User: The target is a bacterial AtuA-like ferredoxin-fold domain-containing protein.

Target sequence: MARRKLSEFAEARSGDKGDGSNVGVFVRTQADYDLIRRVLTSERVKRHFAGICKGEVERYEAPNLLALNFILHDSLGGGGSESLRTDAQGKTHGMALLQMEIDVP

Starting minibinder: SLREKLDELLDSLEKEFAKALKGHPELNGEIEKKMKKYRKESAKIEDIEDEDDARSTALDVFMDMSAELSELKREYLKALAQ

Computed backbone of the complex, before any changes:
Amino acid sequence: MARRKLSEFAEARSGDKGDGSNVGVFVRTQADYDLIRRVLTSERVKRHFAGICKGEVERYEAPNLLALNFILHDSLGGGGSESLRTDAQGKTHGMALLQMEIDVP
Amino acid sequence: SLREKLDELLDSLEKEFAKALKGHPELNGEIEKKMKKYRKESAKIEDIEDEDDARSTALDVFMDMSAELSELKREYLKALAQ
Repeated sequence: MARRKLSEFAEARSGDKGDGSNVGVFVRTQADYDLIRRVLTSERVKRHFAGICKGEVERYEAPNLLALNFILHDSLGGGGSESLRTDAQGKTHGMALLQMEIDVP
Repeated sequence: SLREKLDELLDSLEKEFAKALKGHPELNGEIEKKMKKYRKESAKIEDIEDEDDARSTALDVFMDMSAELSELKREYLKALAQ
């Protein structure tokens, strides 16, 4: 097993739709998609954002685009005003996710 | 093609949300409006020559649609609980 940073093979984007609380993760190969699909569970992502995400984390899958989208409910302190943050705050979530380290076989 | 992959995903999400929301008339209309919007955005992908830009656009559509439909589902389920 080797530890790898997501940024080594994945890209992430923060979405501003709704309350600005989603983060998309995408890769370029099927092998990498199978890996992130297995490892990036809603629970794992919720633990990664535990300091700011007070609600449920939903995961949506786009296997034919090699992508996942995570909806971070009640994020950024749990208030609507917190959820209406600027684009810069949303972009920070994508960068924060890419710092996650995972164990690969 | 990338447009076809995105259209298939949009259709799958539409079916999933329509099933979960079980025929609520107002929500069916809202789902249809969102689907029209995103299918129109999907069609624009064929006009994007740079493959990385086209992929980025497709990913934005996927993220936006899933976030909007998730919010619609949550509002509906919350209303049912009252």

None of these binders has been made or tested, so all structures and binding effects are predictions.

Does S56D+L72A in the binder reduce binding to the target?

Reply: No, predicted binding holds. Binder position 56 trades a hydrogen bond with target R13 for a salt bridge, while position 72 has no steady target contact either way. The starting sequence remains the working design, the one each new mutant is built on.

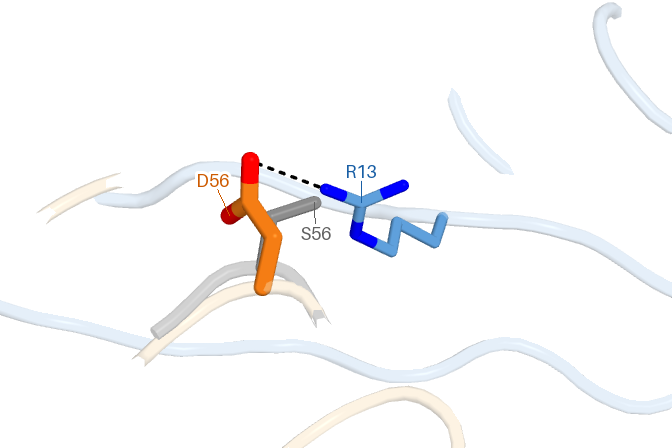
S56D beside target R13, with the old side chain gray, the new one orange and the target blue. The close-ups each come from a single predicted structure, whose polar contacts are dashed; the text follows the consensus of the predictions, so the two can differ.

User: Does K5H+S56Y+S70W compromise binding relative to the working design?

Reply: Yes, it is predicted to. Binder Y56 reaches target E11 and F26, but W70 gives up serine's hydrogen bond to target E58, and binder K73 and R74 lose their polar links to target E58 and H73. Tryptophan may crowd that patch, though no edit is isolated. All are dropped.

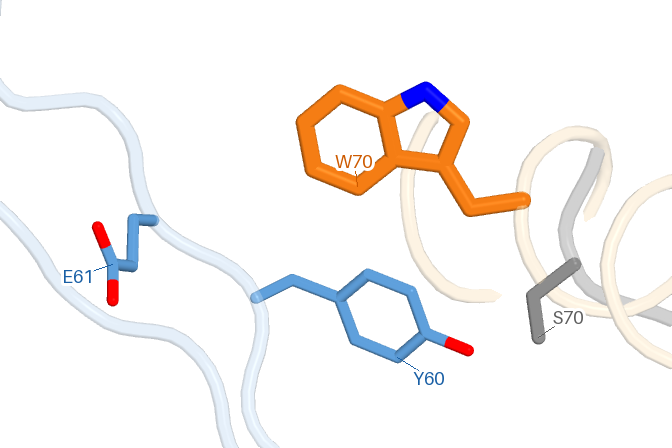
S70W near target Y60 and E61, with the old binder laid onto the new pose.

User: If Y38Q+S66M were made, would binding suffer?

Reply: Yes, modelled binding would suffer, so neither edit stays. Binder Y38 has little contact to lose. M66 still lies against target Y60, but both serine's hydrogen bond and binder M63's backbone hydrogen bond to target N69 disappear, suggesting that a small polar residue suits position 66.

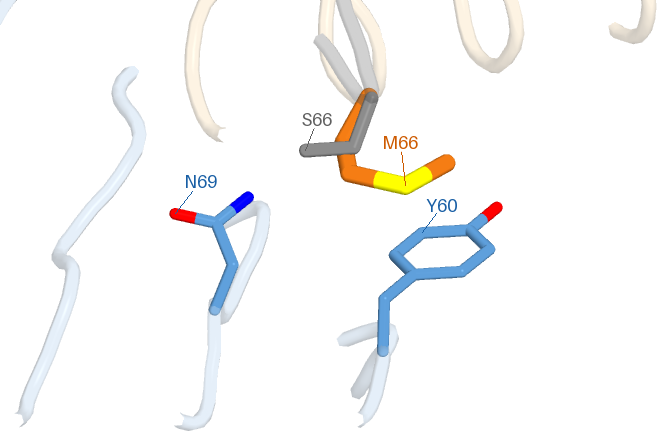
S66M with target Y60 and N69.

User: Does R55V+S70V reduce binding?

Reply: No, binding is expected to hold. Binder position 55 lets go of target F26 and V27 but also stops placing a positive charge near target R28. V70 exchanges the hydrogen bond to target E58 for nonpolar contact with I71. Gains and losses may cancel, and the working design is unchanged.

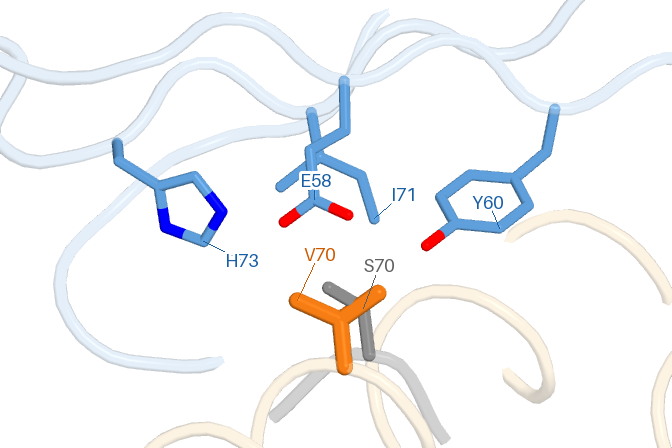
S70V among target E58, Y60, I71 and H73.

User: Does Y38I+D52M+F62L compromise binding?

Reply: Yes, it compromises predicted binding. Binder F62 spans target Y60 to A62 and A67 to N69, whereas leucine only grazes A62 and L65. Binder M52 also replaces a salt bridge to target R28 with packing. Either loss could matter, and the mutant is set aside.

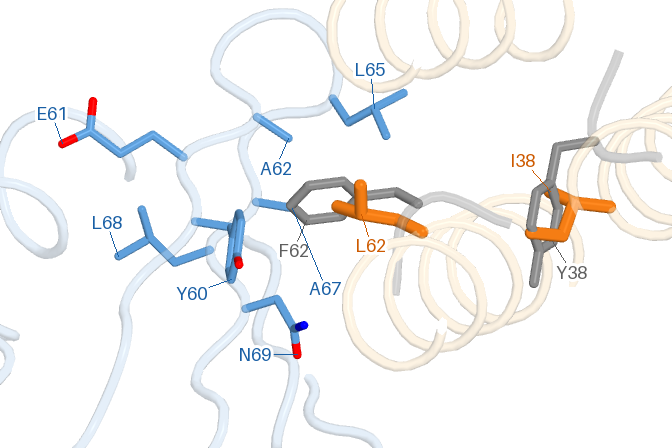
F62L+Y38I with target Y60, E61, A62, L65, A67, L68 and N69.

User: Would binding suffer with L2M+F62L?

Reply: Yes, computed binding would suffer, and the pair is discarded. Binder position 2 just brushes target L65 before and after, while L62 retains only target A62 from phenylalanine's broad footprint. The likely cause is losing a flat ring that covers these strands.

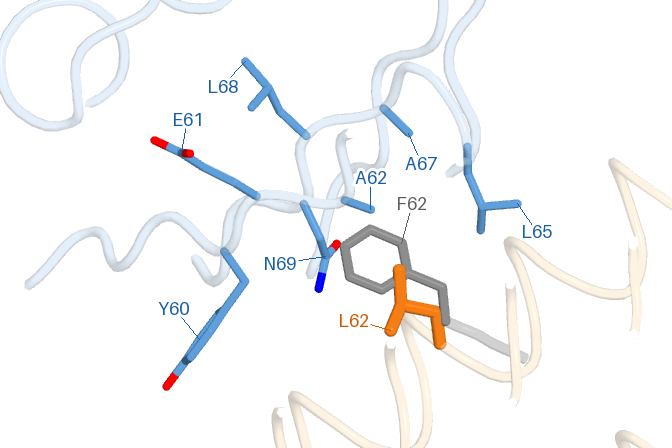
F62L facing target Y60, E61, A62, L65, A67, L68 and N69.

User: Does R55D+D60Y+S70Y reduce binding?

Reply: Yes, it reduces predicted binding. Binder D55 loses touch with the target, and D60Y removes a salt bridge to target R13. With tyrosine at 70, as with tryptophan, binder K73 loses its bridge to target E58. The blame cannot be divided, and nothing carries forward.

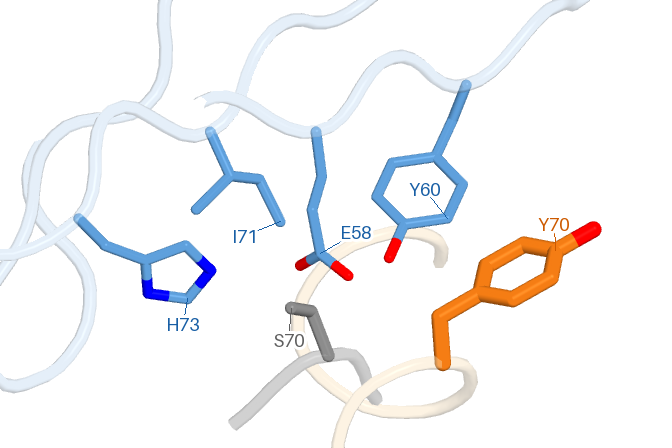
S70Y near target E58, Y60, I71 and H73.

User: Does L9P+A67M+E68D compromise binding relative to the working design?

Reply: Yes, in the model it does, so it is dropped. Binder M67 adds contact with target N22 and I71, and D68 pairs with target K17. However, P9 loses target L65, and binder K5 loses its backbone hydrogen bond with target N64. Proline may distort the first helix enough to outweigh the gains.

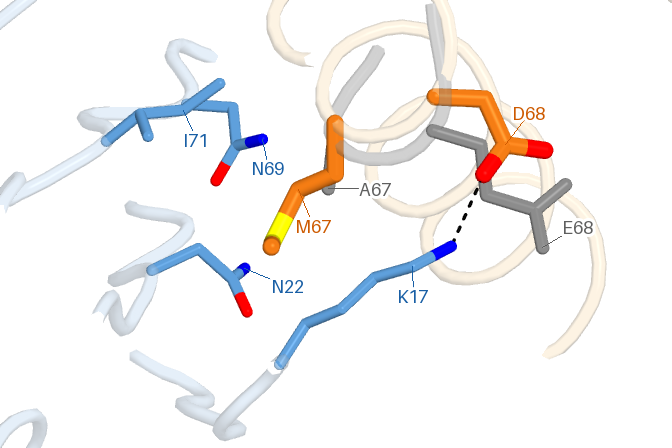
A67M+E68D with target K17, N22, N69 and I71.

User: If L9V+A67M+E71K were made, would binding suffer?

Reply: No, predicted binding would actually improve, and this becomes the working design. Binder V9 preserves leucine's contacts with target A62 and L65. At binder position 67, alanine touches only target K17, while the longer methionine reaches G20, S21 and I71. Binder K71 merely skims target K17. Methionine's added packing plausibly helps, but the edits share the credit.

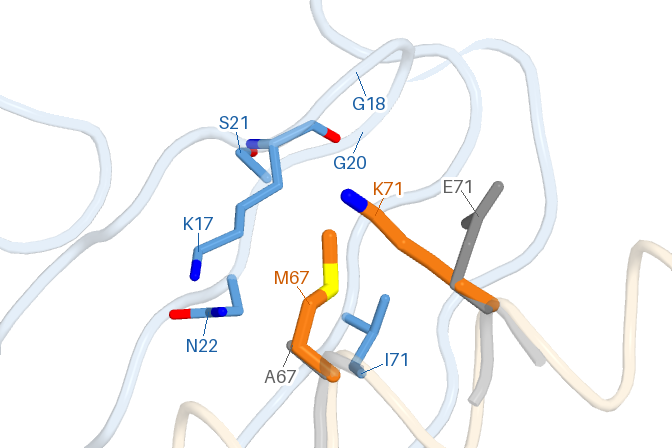
A67M+E71K with target K17, G18, G20, S21, N22 and I71.

User: Does E8L+F62A reduce binding?

Reply: Yes, a reduction is predicted, and neither edit is kept. Alanine at binder position 62 forfeits the ring's strand contacts and hardly reaches target L65, echoing the leucine mutants. E8L may contribute too, since it removes a hydrogen bond to target N64.

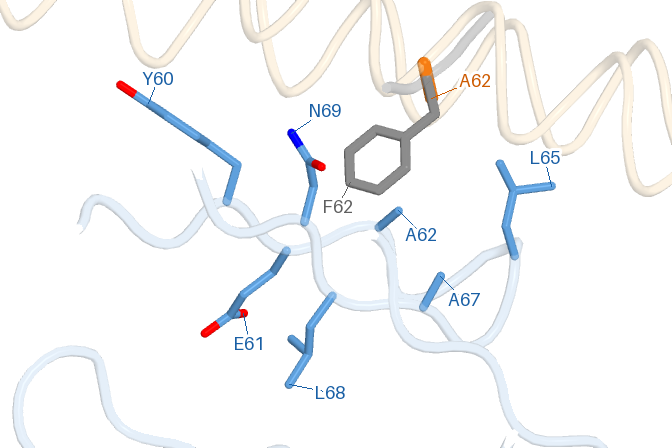
F62A opposite target Y60, E61, A62, L65, A67, L68 and N69.

User: Does K5Q+E16Q compromise binding?

Reply: No, its modelled binding matches the working design, which stays. Binder Q5 keeps the backbone hydrogen bond with target N64, and position 16 loosens its contact with target Y60. Neither original charge appears essential.

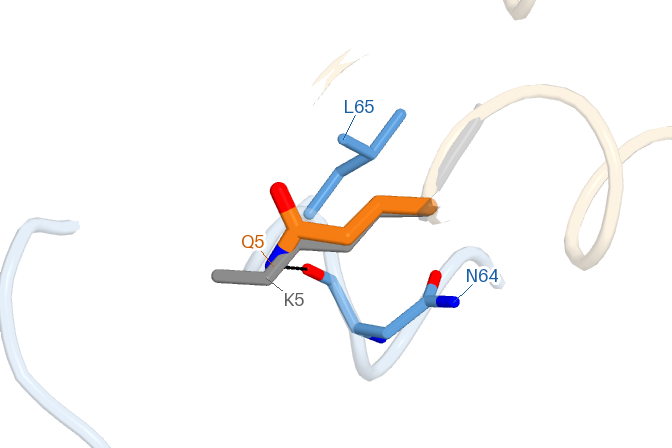
K5Q beside target N64 and L65.

User: Would binding suffer with N28D+T57V?

Reply: No, it is expected to hold steady. Neither binder position makes lasting contact with the target before or after, which probably explains the indifference. The edits are not adopted.

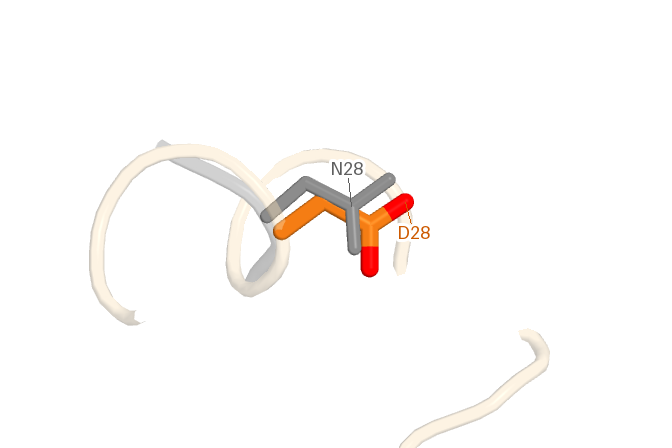
N28D, with no target residue close enough to draw.

User: Does M63K+K71E reduce binding?

Reply: No, predicted binding holds, and the working design stands. Binder K63 keeps methionine's contacts with target R13, G24 and N69, presumably through its long aliphatic stem, and adds a hydrogen bond to N22. Binder E71 forms a salt bridge with target K17, yet these extra polar links bring no clear net gain.

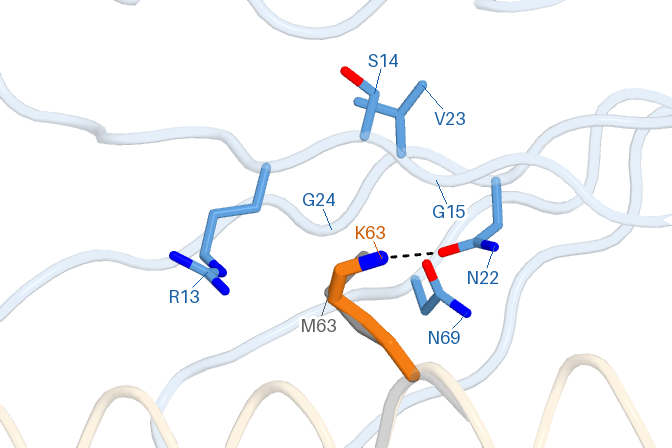
M63K with target R13, S14, G15, N22, V23, G24 and N69.

User: Does L59I+K73R compromise binding?

Reply: No, it is predicted to match the working design and does not replace it. Both edits conserve the chemistry: binder I59 still rests against target F26, and R73 maintains the salt bridge to target E58.

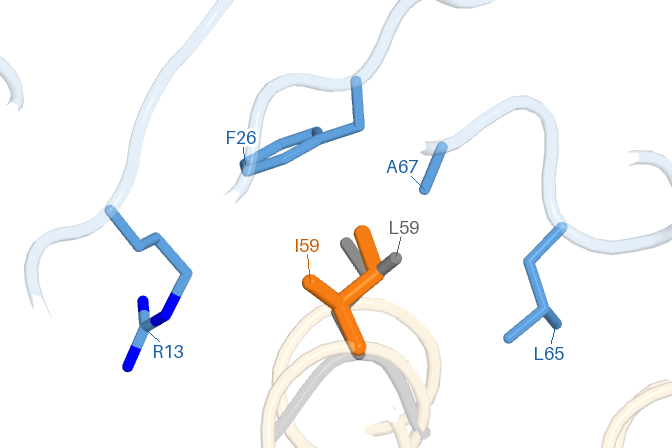
L59I near target R13, F26, L65 and A67.

User: If K5L+S66I+K73R were made, would binding suffer?

Reply: Yes, computed binding would suffer, so the mutant is discarded. Binder I66 touches target Y60, N69 and I71, but the hydrogen bonds from binder positions 66 and 63 to N69 vanish, as with S66M. R73 keeps its salt bridge. L5 loses the backbone hydrogen bond with target N64, so position 66 is not the only suspect.

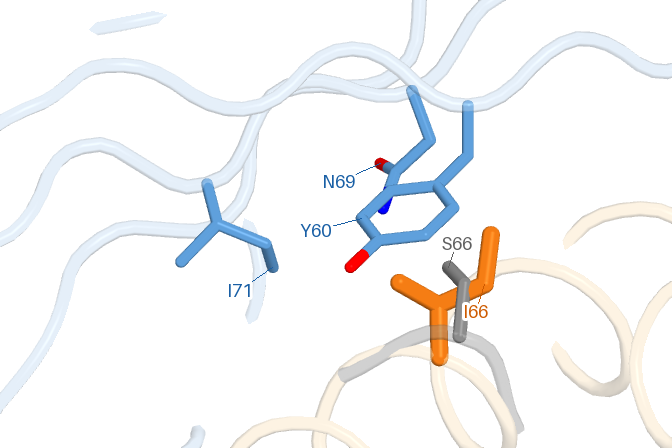
S66I with target Y60, N69 and I71.

User: Does V9L+M67G+K71E reduce binding?

Reply: Yes, it reduces modelled binding and is set aside. Binder G67 gives up methionine's close fit against target G20, S21 and I71, and glycine can also weaken a helix. E71 here sits near the like charge of target D19, while L9 keeps valine's contacts.

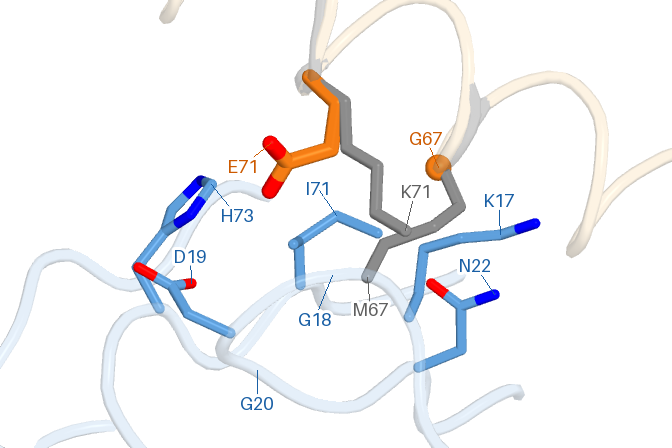
M67G+K71E with target K17, G18, D19, G20, N22, I71 and H73.

User: Does V9L+M67A compromise binding?

Reply: Yes, it is predicted to, so binder V9 and M67 stay. Alanine retreats from target G20, S21 and I71 to K17, and binder L9 loses target L65. Since binder K71 is still present, the earlier gain seems to depend on M67, V9 or both.

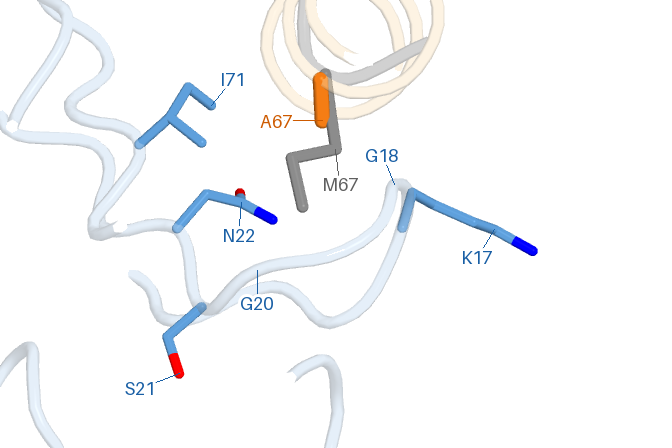
M67A with target K17, G18, G20, S21, N22 and I71.

User: Would binding suffer with S70A+R74H?

Reply: No, predicted binding would actually improve, and both edits join the working design. Binder A70 sheds hydrogen bonds to target E58 and H73 but nestles against Y60 and I71, while binder K73 gains a hydrogen bond to target Y60. H74 stays against target H73 without arginine's polar links to E56 and H73. A snugger nonpolar fit may compensate, though the contacts do not fully explain the gain or separate the edits.

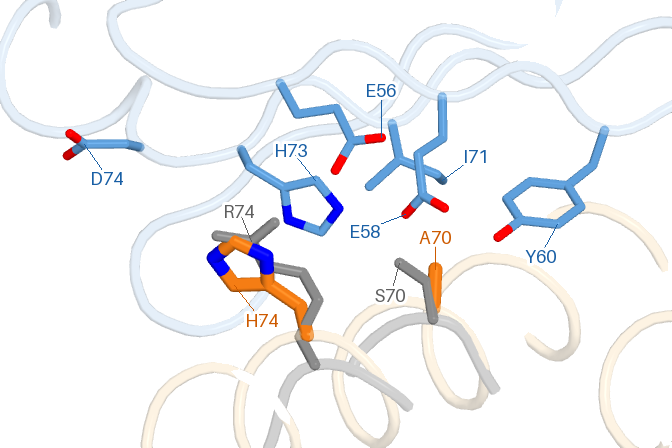
S70A+R74H with target E56, E58, Y60, I71, H73 and D74.

User: Which design is best overall?

Reply: The one carrying L9V+A67M+S70A+E71K+R74H, which is predicted to bind far better than the start.

Its sequence: SLREKLDEVLDSLEKEFAKALKGHPELNGEIEKKMKKYRKESAKIEDIEDEDDARSTALDVFMDMSMELAKLKHEYLKALAQ

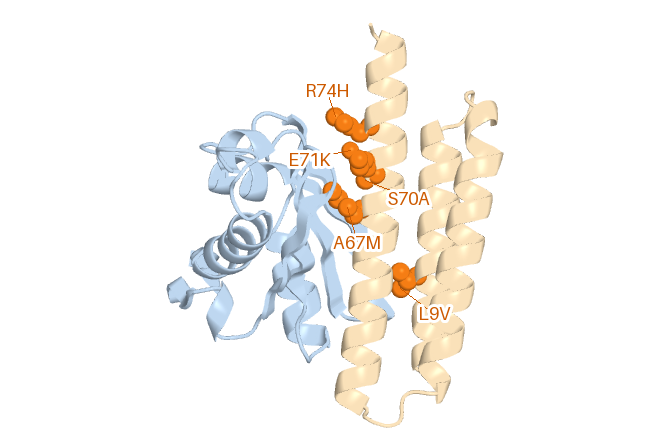
The final complex, with the target pale blue, the binder pale orange and side chains that differ from the start as orange spheres.

User: What does this target want from a binder?

Reply: The predictions favor a helix laid against the target's strands, here the binder's third. Because every mutant combines edits, the preferences at single positions are inferences.

The clearest are phenylalanine at binder position 62, covering the strands around target A62 and N69, and serine at 66, hydrogen bonding to N69. Next come methionine at 67, reaching target G20, S21 and I71, together with valine at 9 against target A62 and L65. Position 70 favors a small side chain beside target Y60 and I71, with alanine doing best in the company of histidine at 74.

Around that core, the best design keeps an acid at binder position 60 for target R13, a base at 73 for target E58 and an aliphatic residue at 59 for target F26. Position 63 appears to accept either methionine or lysine.

The predictions disfavor mutants that shrink binder residue 62 or 67, put a larger nonpolar residue at 66, place an aromatic ring at 70 or bring proline into the first helix. They also give little reason to chase extra salt bridges, which repeatedly appear without improving predicted binding.